# Reading substitutions in a minibinder against a DUF3794 protein

The target was a DUF3794 domain-containing protein from Bacilli.

Target sequence: MVNGTVPPTTTFAPGCPVANPQTCCQIVVEFKTQLVPPALDLGEDTIRNVNVEVVGPVIEGVCPEKVIVCGKVRKTFEYTAVLDNGMTMINTITDERPFQCVIDRDDANAGDQFEVVGSAVLCKGMPRVQNSGEHKGPNDTTVTVFWKVLEKDIIKVCIRKVIPE

Starting binder sequence: SPYSEEFFEAIFDFIKDNVKKLSDKEIFSILAFILRESREAIPRLFVAIQDLSAEDYARILRIYRQVRRAQ

The two are predicted to dock like this:
């Protein structure tokens, strides 16, 4: 039986079944990053060069009809830091958040083995600065700074079942 | 970008040497040029000019925000 369920407009699609199919989960990961020292307000240039990657996705567990994947998302970005004495410098920060996602698999049972076959960052959200305040800037000027940045990313992780020889 | 990093450093020096002689419109045009030709030079600009007086630094920062709104 190649197809057990057909929508009203779907024709039966003859052909070879896909051997050892891969399936994926997609999840939103939110970064709430503290900025210490705080970021100089440069408008849209306050947070720059955002790079986001999925790190070390692995199979955490296999349950009946479910596979649990975990890993980390690593974000690196640049901002202009305002130091306590008012001087500024360009600062680079790396932040990490753990994630877990669940993938439904009819062919999963406890003890079965699955593997991660790939991952991707599908979408990087626009960073949103928060916790504004006034701060001493260069030569005792007063500048606007932000102490926090929020950013959301969509990631995808794909798995397949390990087939014994 | 066809412009070297040394070219932008020279622009930063020009701004520092002439900030009191330049009109707001002239500063706006220079900042808009930097932003258009090398956005990465903008953070370097604000580091380079931090030895200016509080008044001059704040003025350039204010004009830069105006440049961003116009973009």
């Amino acid at each position: 039986m190649v197809n057990g369920t057909v929508p009203p407009t779907t024709t039966f699609a003859p052909g070879c079944p896909v051997a050892n199919p891969q399936t994926c989960c997609q999840i939103v990961v939110e970064f709430k990053t503290q900025l210490v020292p705080p970021a100089l307000d440069l408008g849209e240039d306050t947070i720059r060069n955002v790079n986001v990657e999925v790190v070390g996705p692995v199979i955490e567990g296999v349950c009946p009809e479910k596979v649990i994947v975990c890993g980390k998302v690593r974000k690196t970005f640049e901002y202009t830091a305002v130091l306590d004495n008012g001087m500024t410098m360009i600062n680079t920060i790396t932040d990490e958040r753990p994630f877990q996602c669940v993938i439904d698999r009819d062919d999963a049972n406890a003890g079965d083995q699955f593997e991660v076959v790939g991952s991707a960052v599908l979408c990087k959200g626009m960073p949103r600065v928060q916790n504004s305040g006034e701060h001493k800037g260069p030569n005792d000027t007063t500048v606007t700074v932000f102490w926090k940045v929020l950013e959301k990313d969509i990631i995808k992780v794909c798995i397949r079942k390990v087939i014994p020889e | 970008s066809p412009y070297s990093e040394e070219f932008f450093e020279a622009i930063f020096d020009f701004i520092k040497d002439n900030v009191k002689k330049l009109s707001d419109k002239e500063i706006f045009s220079i900042l808009a040029f930097i932003l258009r030709e090398s956005r990465e030079a903008i953070p370097r600009l604000f580091v380079a000019i931090q030895d200016l007086s509080a008044e001059d630094y704040a003025r350039i920062l204010r004009i830069y925000r105006q440049v961003r709104r116009a973009q």

All structures and binding changes described here were computed predictions, not laboratory measurements.

## 1. L35Y and Q50R

The interaction made by the L35Y, Q50R mutant was predicted to be far weaker than that of the starting binder, the first template. Binder L35, in helix 2, had only grazed target D45. Binder Q50, in the loop after helix 3, had rested against target M87 and P138 and hydrogen-bonded to both the backbone and side chain of target T88. The mutant could not be placed reliably. Disturbing those bonds was a plausible cause, though the tyrosine may have contributed.

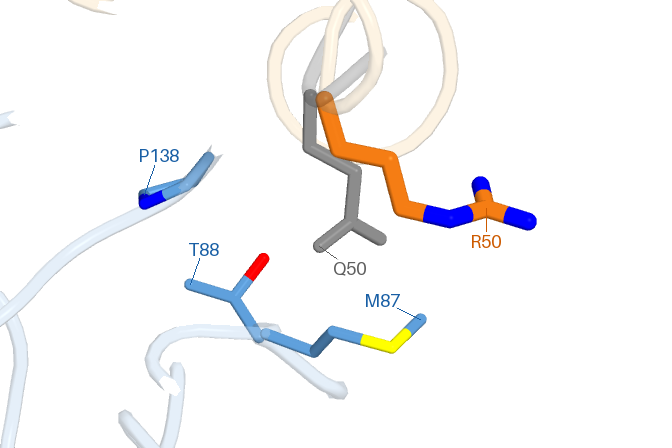
Q50R near target M87, T88 and P138, with the mutant laid onto the template's pose, the old side chain gray, the new one orange and target residues blue. The close-ups each come from a single predicted structure, whose polar contacts are dashed; only those that persist from model to model count as bonds in the text.

## 2. R39Y and F46M

Given R39Y and F46M, the mutant was expected to fall short of the template in binding. In binder helix 3, R39 had formed a salt bridge with target D45 and a hydrogen bond to the backbone of target E44, while F46 lay against target L42. No dependable pose emerged. Removing either the positive charge or the aromatic ring at 46 could have been responsible.

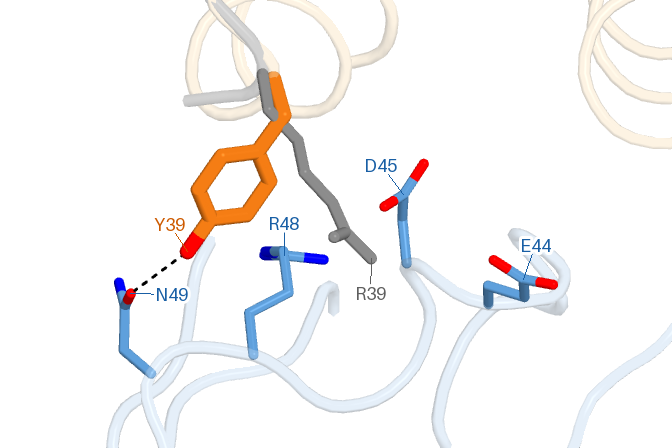
R39Y with target E44, D45, R48 and N49.

## 3. P43S

For P43S, the predicted outcome was a loss of affinity. The proline, in binder helix 3, had sat against target R48 and I90, and the serine mutant's position was uncertain. A small polar side chain probably replaced the rigid, nonpolar ring poorly.

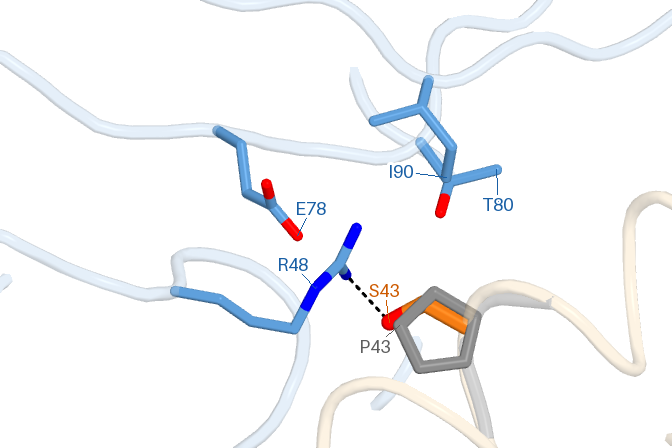
P43S with target R48, E78, T80 and I90.

## 4. Q50E

The Q50E mutant showed poorer predicted binding, and no trustworthy pose. Glutamate has nearly the shape of glutamine, but it is charged and its side chain cannot donate a hydrogen bond. The loss suggested that the backbone and hydroxyl of target T88 suited a neutral amide, which both donates and accepts.

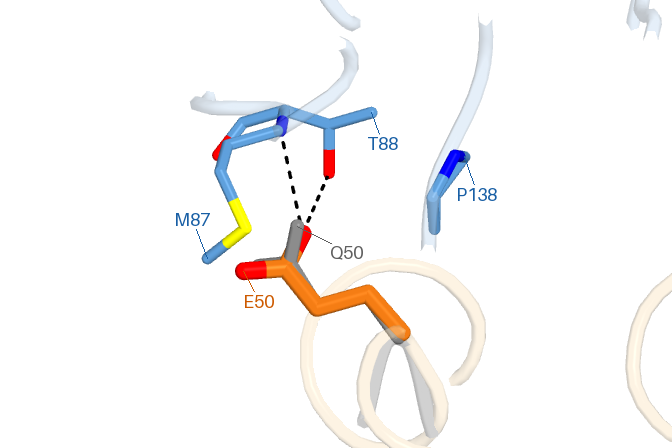
Q50E with target M87, T88 and P138.

## 5. A54G

The interaction made by the A54G mutant gained predicted strength over the template. Alanine, in binder helix 4, had pressed against target T141, whereas glycine only brushed target P138, N139 and T141. Elsewhere, binder R39 gained a salt bridge with target E44, and the backbone of binder Q50 gained a hydrogen bond to target N139. Removing the methyl group may have let the binder settle more favorably. This mutant became the template.

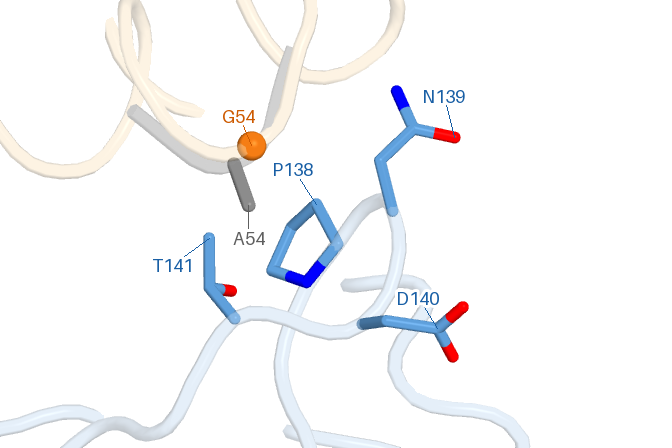
A54G with target P138, N139, D140 and T141.

## 6. Q50F

With Q50F, the mutant was expected to fall far short of the template in binding. The binder's glutamine had lain against target M87, T88 and P138 while hydrogen-bonding to T88. A phenyl ring cannot make those bonds, which may explain why no convincing arrangement was found.

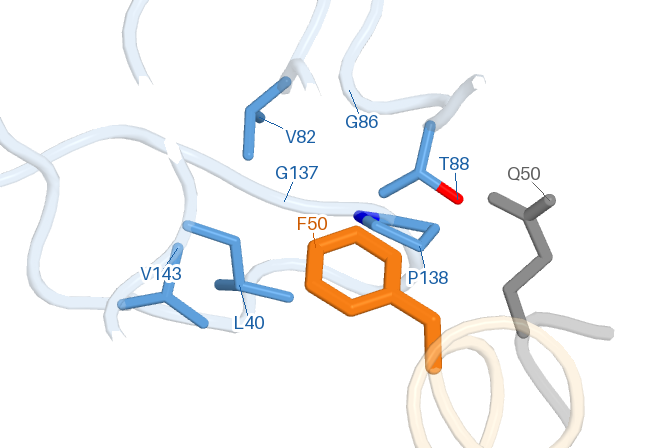
Q50F with target L40, V82, G86, T88, G137, P138 and V143.

## 7. Y57Q

Y57Q brought a large predicted loss of affinity. The tyrosine, in binder helix 4, had leaned on target P138, and the glutamine mutant had no well-defined placement. Aromatic faces pair well with proline rings, and a flexible polar chain probably could not supply that surface.

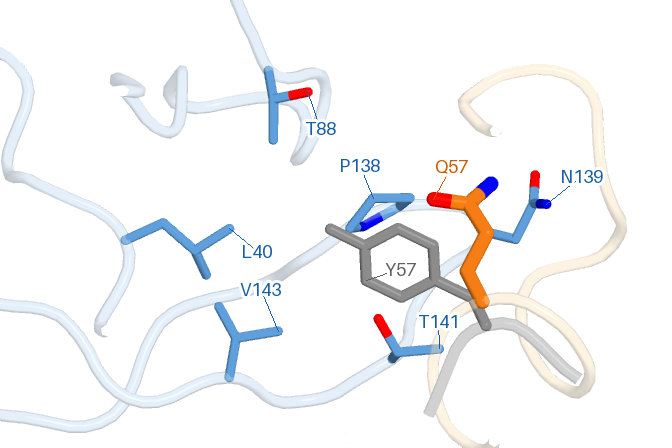
Y57Q with target L40, T88, P138, N139, T141 and V143.

## 8. R44K and G54A

The R44K, G54A mutant showed weaker modelled binding than the template. In binder helix 3, R44 had just reached target I90, while lysine made no lasting contact. The restored alanine again met target T141, and the salt bridge from binder R39 to target E44 disappeared. This mirrored mutant 5 and fitted a preference for glycine at 54, although R44K may have shared the blame.

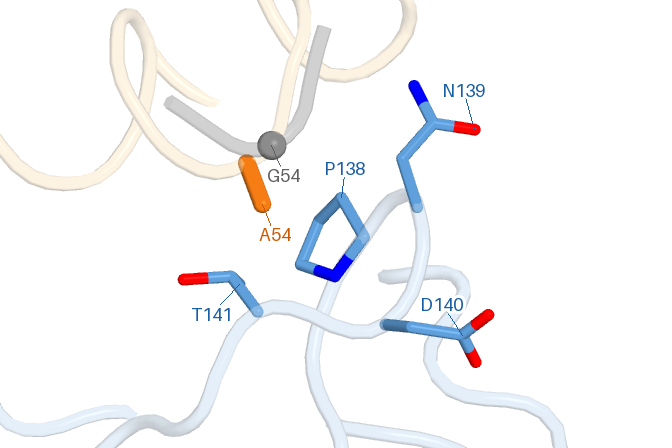
G54A with target P138, N139, D140 and T141.

## 9. V47R

The interaction made by the V47R mutant lost much of its predicted strength. Valine, in binder helix 3, had made a hydrophobic contact with target I90. The mutant could not be positioned with confidence, probably because a long, charged side chain fitted badly against that nonpolar surface.

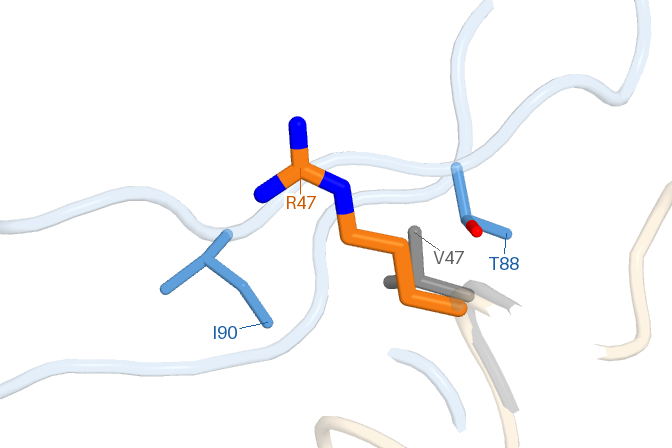
V47R with target T88 and I90.

## 10. E40P and R65A

Given E40P and R65A, the mutant was expected to surpass the template in binding. Binder E40, in helix 3, had no persistent target contact, while proline lightly touched target R48. Binder R65, in helix 4, had lain against target D41 and formed a salt bridge with it, and alanine gave up both interactions.

The contacts did not explain the gain. Proline may have shaped the helix usefully, or removing a negative charge near target E44 and D45 may have helped, but neither substitution was tested alone. Both joined A54G in the template.

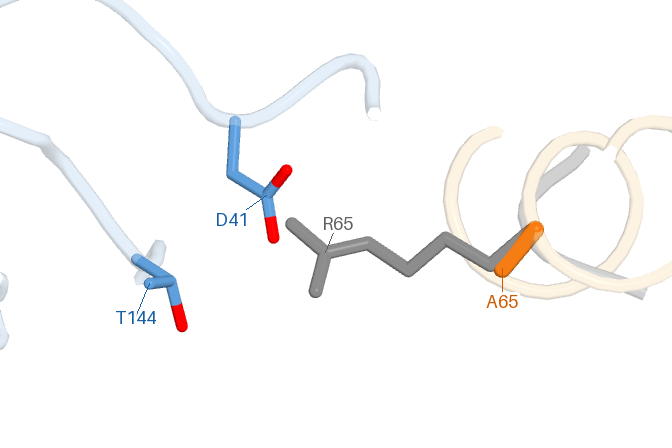
R65A with target D41 and T144.

## 11. P43T and L61I

For P43T with L61I, the prediction was a large drop in affinity. Threonine kept the backbone hydrogen bond that binder P43 now made to target T80, and added contact with target L42. In binder helix 4, L61 had skimmed target L40, D41, L42 and V143, but isoleucine reached only L42. Binder R39 lost its salt bridge to target E44, and binder D51 its backbone hydrogen bond to target N139. As with P43S, removing the proline may have been costly, but L61I clouded that inference.

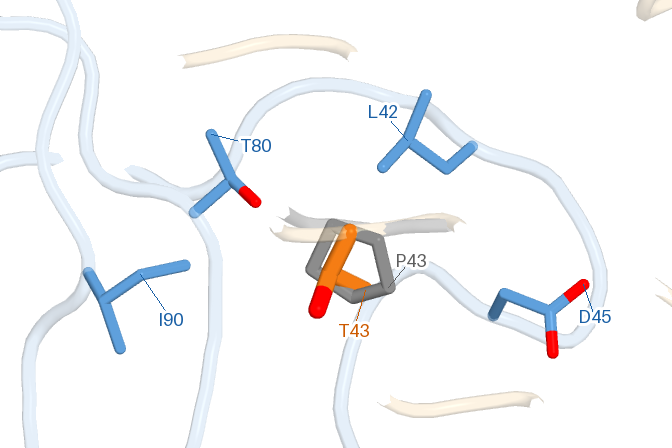
P43T with target L42, D45, T80 and I90.

## 12. Q50L

The Q50L mutant showed far poorer predicted binding, and its placement was unresolved. Leucine is close to glutamine in size and might have preserved the packing against target T88 and P138, but its side chain could not hydrogen-bond to T88. Filling the space was apparently not enough.

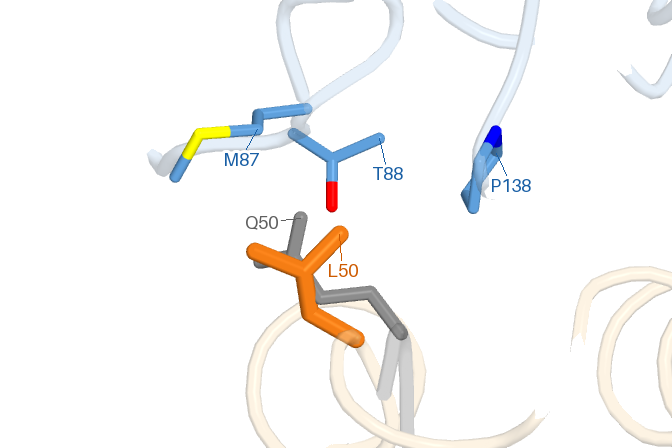
Q50L with target M87, T88 and P138.

## 13. D51G and Y57T

The interaction made by the D51G, Y57T mutant was modelled as much weaker than the template's, with no reliable pose. Binder D51, in the loop, had hydrogen-bonded to target N139 through its backbone, which glycine retains, though with more flexibility. Y57T removed the ring that lay against target P138. That echoed Y57Q, but a looser loop could also have mattered.

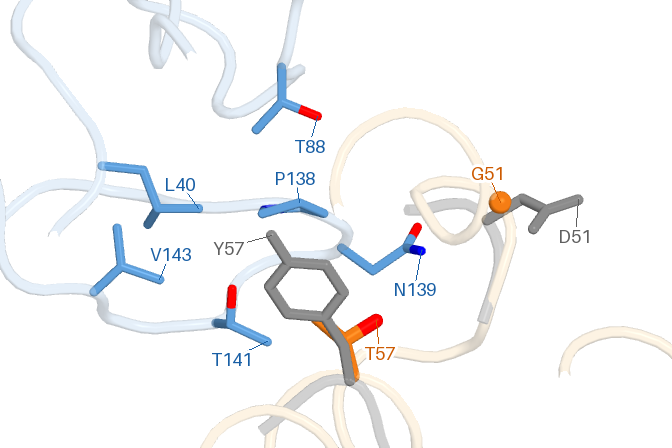
Y57T and D51G with target L40, T88, P138, N139, T141 and V143.

## 14. Q50V

Given Q50V, the mutant was expected to bind far less well than the template. Valine is short, branched and nonpolar, and the model did not settle on where this mutant sat. Like the other replacements at binder position 50, it lacked the amide that had bonded to target T88, the likeliest common explanation.

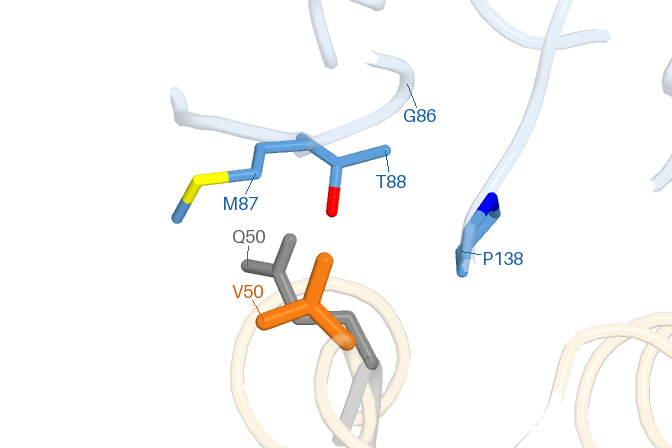
Q50V with target G86, M87, T88 and P138.

## 15. R39N and L61I

R39N with L61I gave a steep predicted loss of affinity. Binder R39 had formed salt bridges with target E44 and D45, whereas asparagine managed only a hydrogen bond to D45. Isoleucine at binder position 61 kept just a slight contact with target L40, and binder Y57 gained contact with target T141. A short neutral group probably served the acidic loop poorly, although L61I had now appeared in two much weaker predictions and remained suspect.

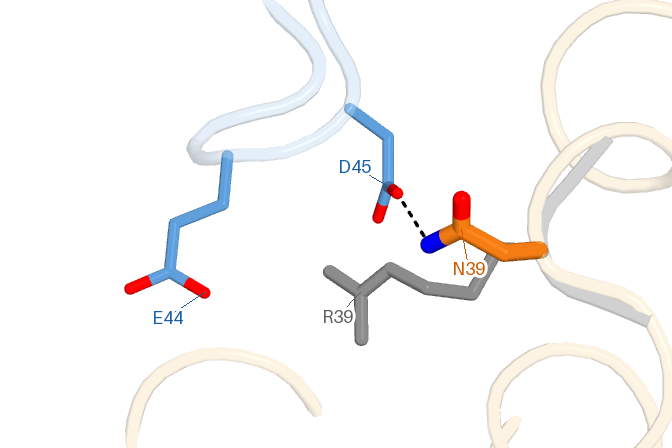
R39N with target E44 and D45.

## 16. I42K and R68H

The I42K, R68H mutant showed much poorer modelled binding. In binder helix 3, I42 had made glancing contact with target L42 and D45, and lysine formed a salt bridge with D45. In helix 4, binder R68 had bridged to target D41 and rested on target L42 and G43. Histidine instead lay against target E44 and hydrogen-bonded to D45 and the L42 backbone.

Meanwhile, binder R39 lost both salt bridges, and binder D51 lost its backbone bond to target N139. The lysine may have displaced R39 from D45, or the loss of R68 may have mattered more. Either way, new contacts can come at the expense of existing ones.

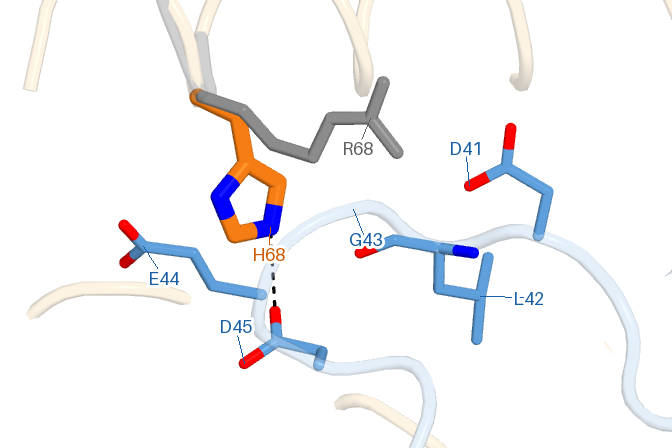
R68H with target D41, L42, G43, E44 and D45.

## 17. R39L and V47A

The interaction made by the R39L, V47A mutant was predicted to weaken sharply. Leucine at binder position 39 still lay against target D45 but could form neither salt bridge. Binder V47 had nestled against target T88, M89 and I90, while alanine only grazed T88. Charge pairing and hydrophobic packing diminished together, so their effects could not be separated.

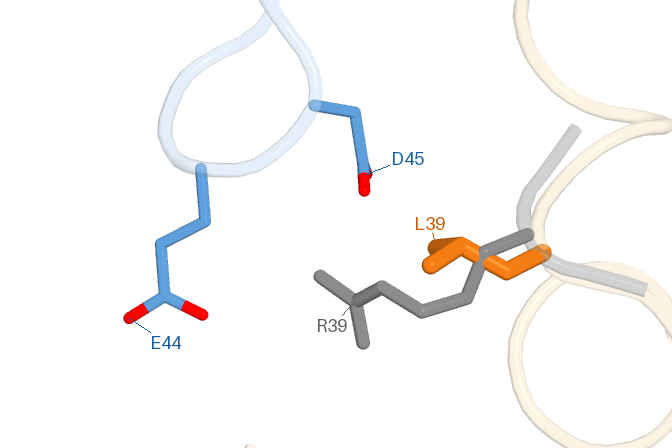
R39L with target E44 and D45.

## 18. A58L and A65K

With A58L and A65K, the mutant was expected to outdo the template in binding. Neither alanine, both in binder helix 4, had made steady contact. Leucine reached target T141, and lysine lay against target D41 and formed a salt bridge with it. Binder R68 switched its salt bridge from D41 to target E44 and D45, while binder R39 lost its bridge to E44 and binder Y64 its packing with target L42. The added nonpolar surface, the redistributed charges or both may have helped. Both substitutions were kept.

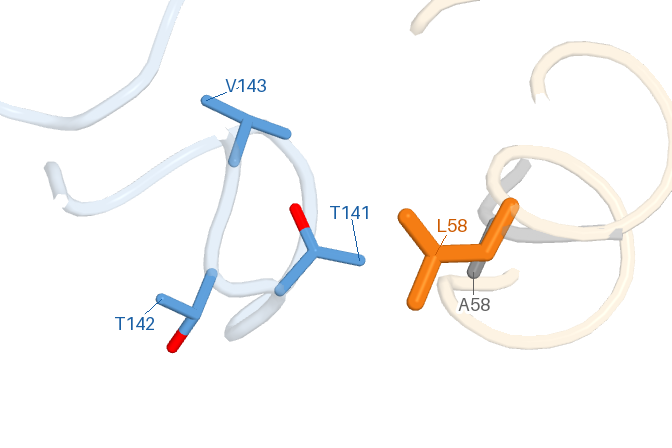
A58L with target T141, T142 and V143.

## What the predictions favored

Mutant 18 was the best design overall, with a confidently modelled interface and far better predicted binding than the starting binder. Its net substitutions were E40P, A54G, A58L and R65K.

Final binder sequence: SPYSEEFFEAIFDFIKDNVKKLSDKEIFSILAFILRESRPAIPRLFVAIQDLSGEDYLRILRIYKQVRRAQ

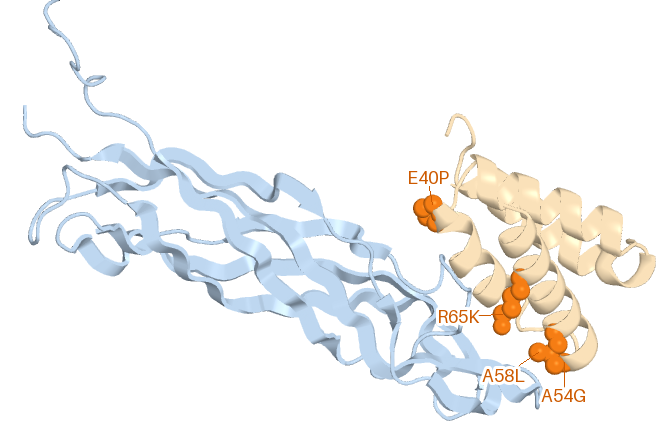
The final complex, with the target pale blue, the binder pale orange and the side chains that differ from the start as orange spheres.

The predictions favored positive binder side chains facing the target's acidic D41, E44 and D45. Binder R39, K65 and R68 supplied them, with Y64 hydrogen-bonding to D45. Every mutant lacking R39 had weaker predicted binding, though each carried a second substitution. The charge at 65 appeared dispensable, and the mutant with lysine at 42 fared badly despite its new salt bridge.

Along binder helix 3, the predictions favored nonpolar shapes: P43 and F46 against target L42, and V47 against target T88, M89 and I90. Binder P40 lay on target R48, although its benefit was never isolated. At the other end of the interface, they favored glutamine at binder position 50 for target T88, the ring of Y57 for target P138, and glycine at 54, with L58 reaching target T141.

The changes most clearly disfavored were replacing binder Q50 with a charged or hydrophobic residue, replacing P43 or Y57 with a smaller polar one, and putting arginine at 47.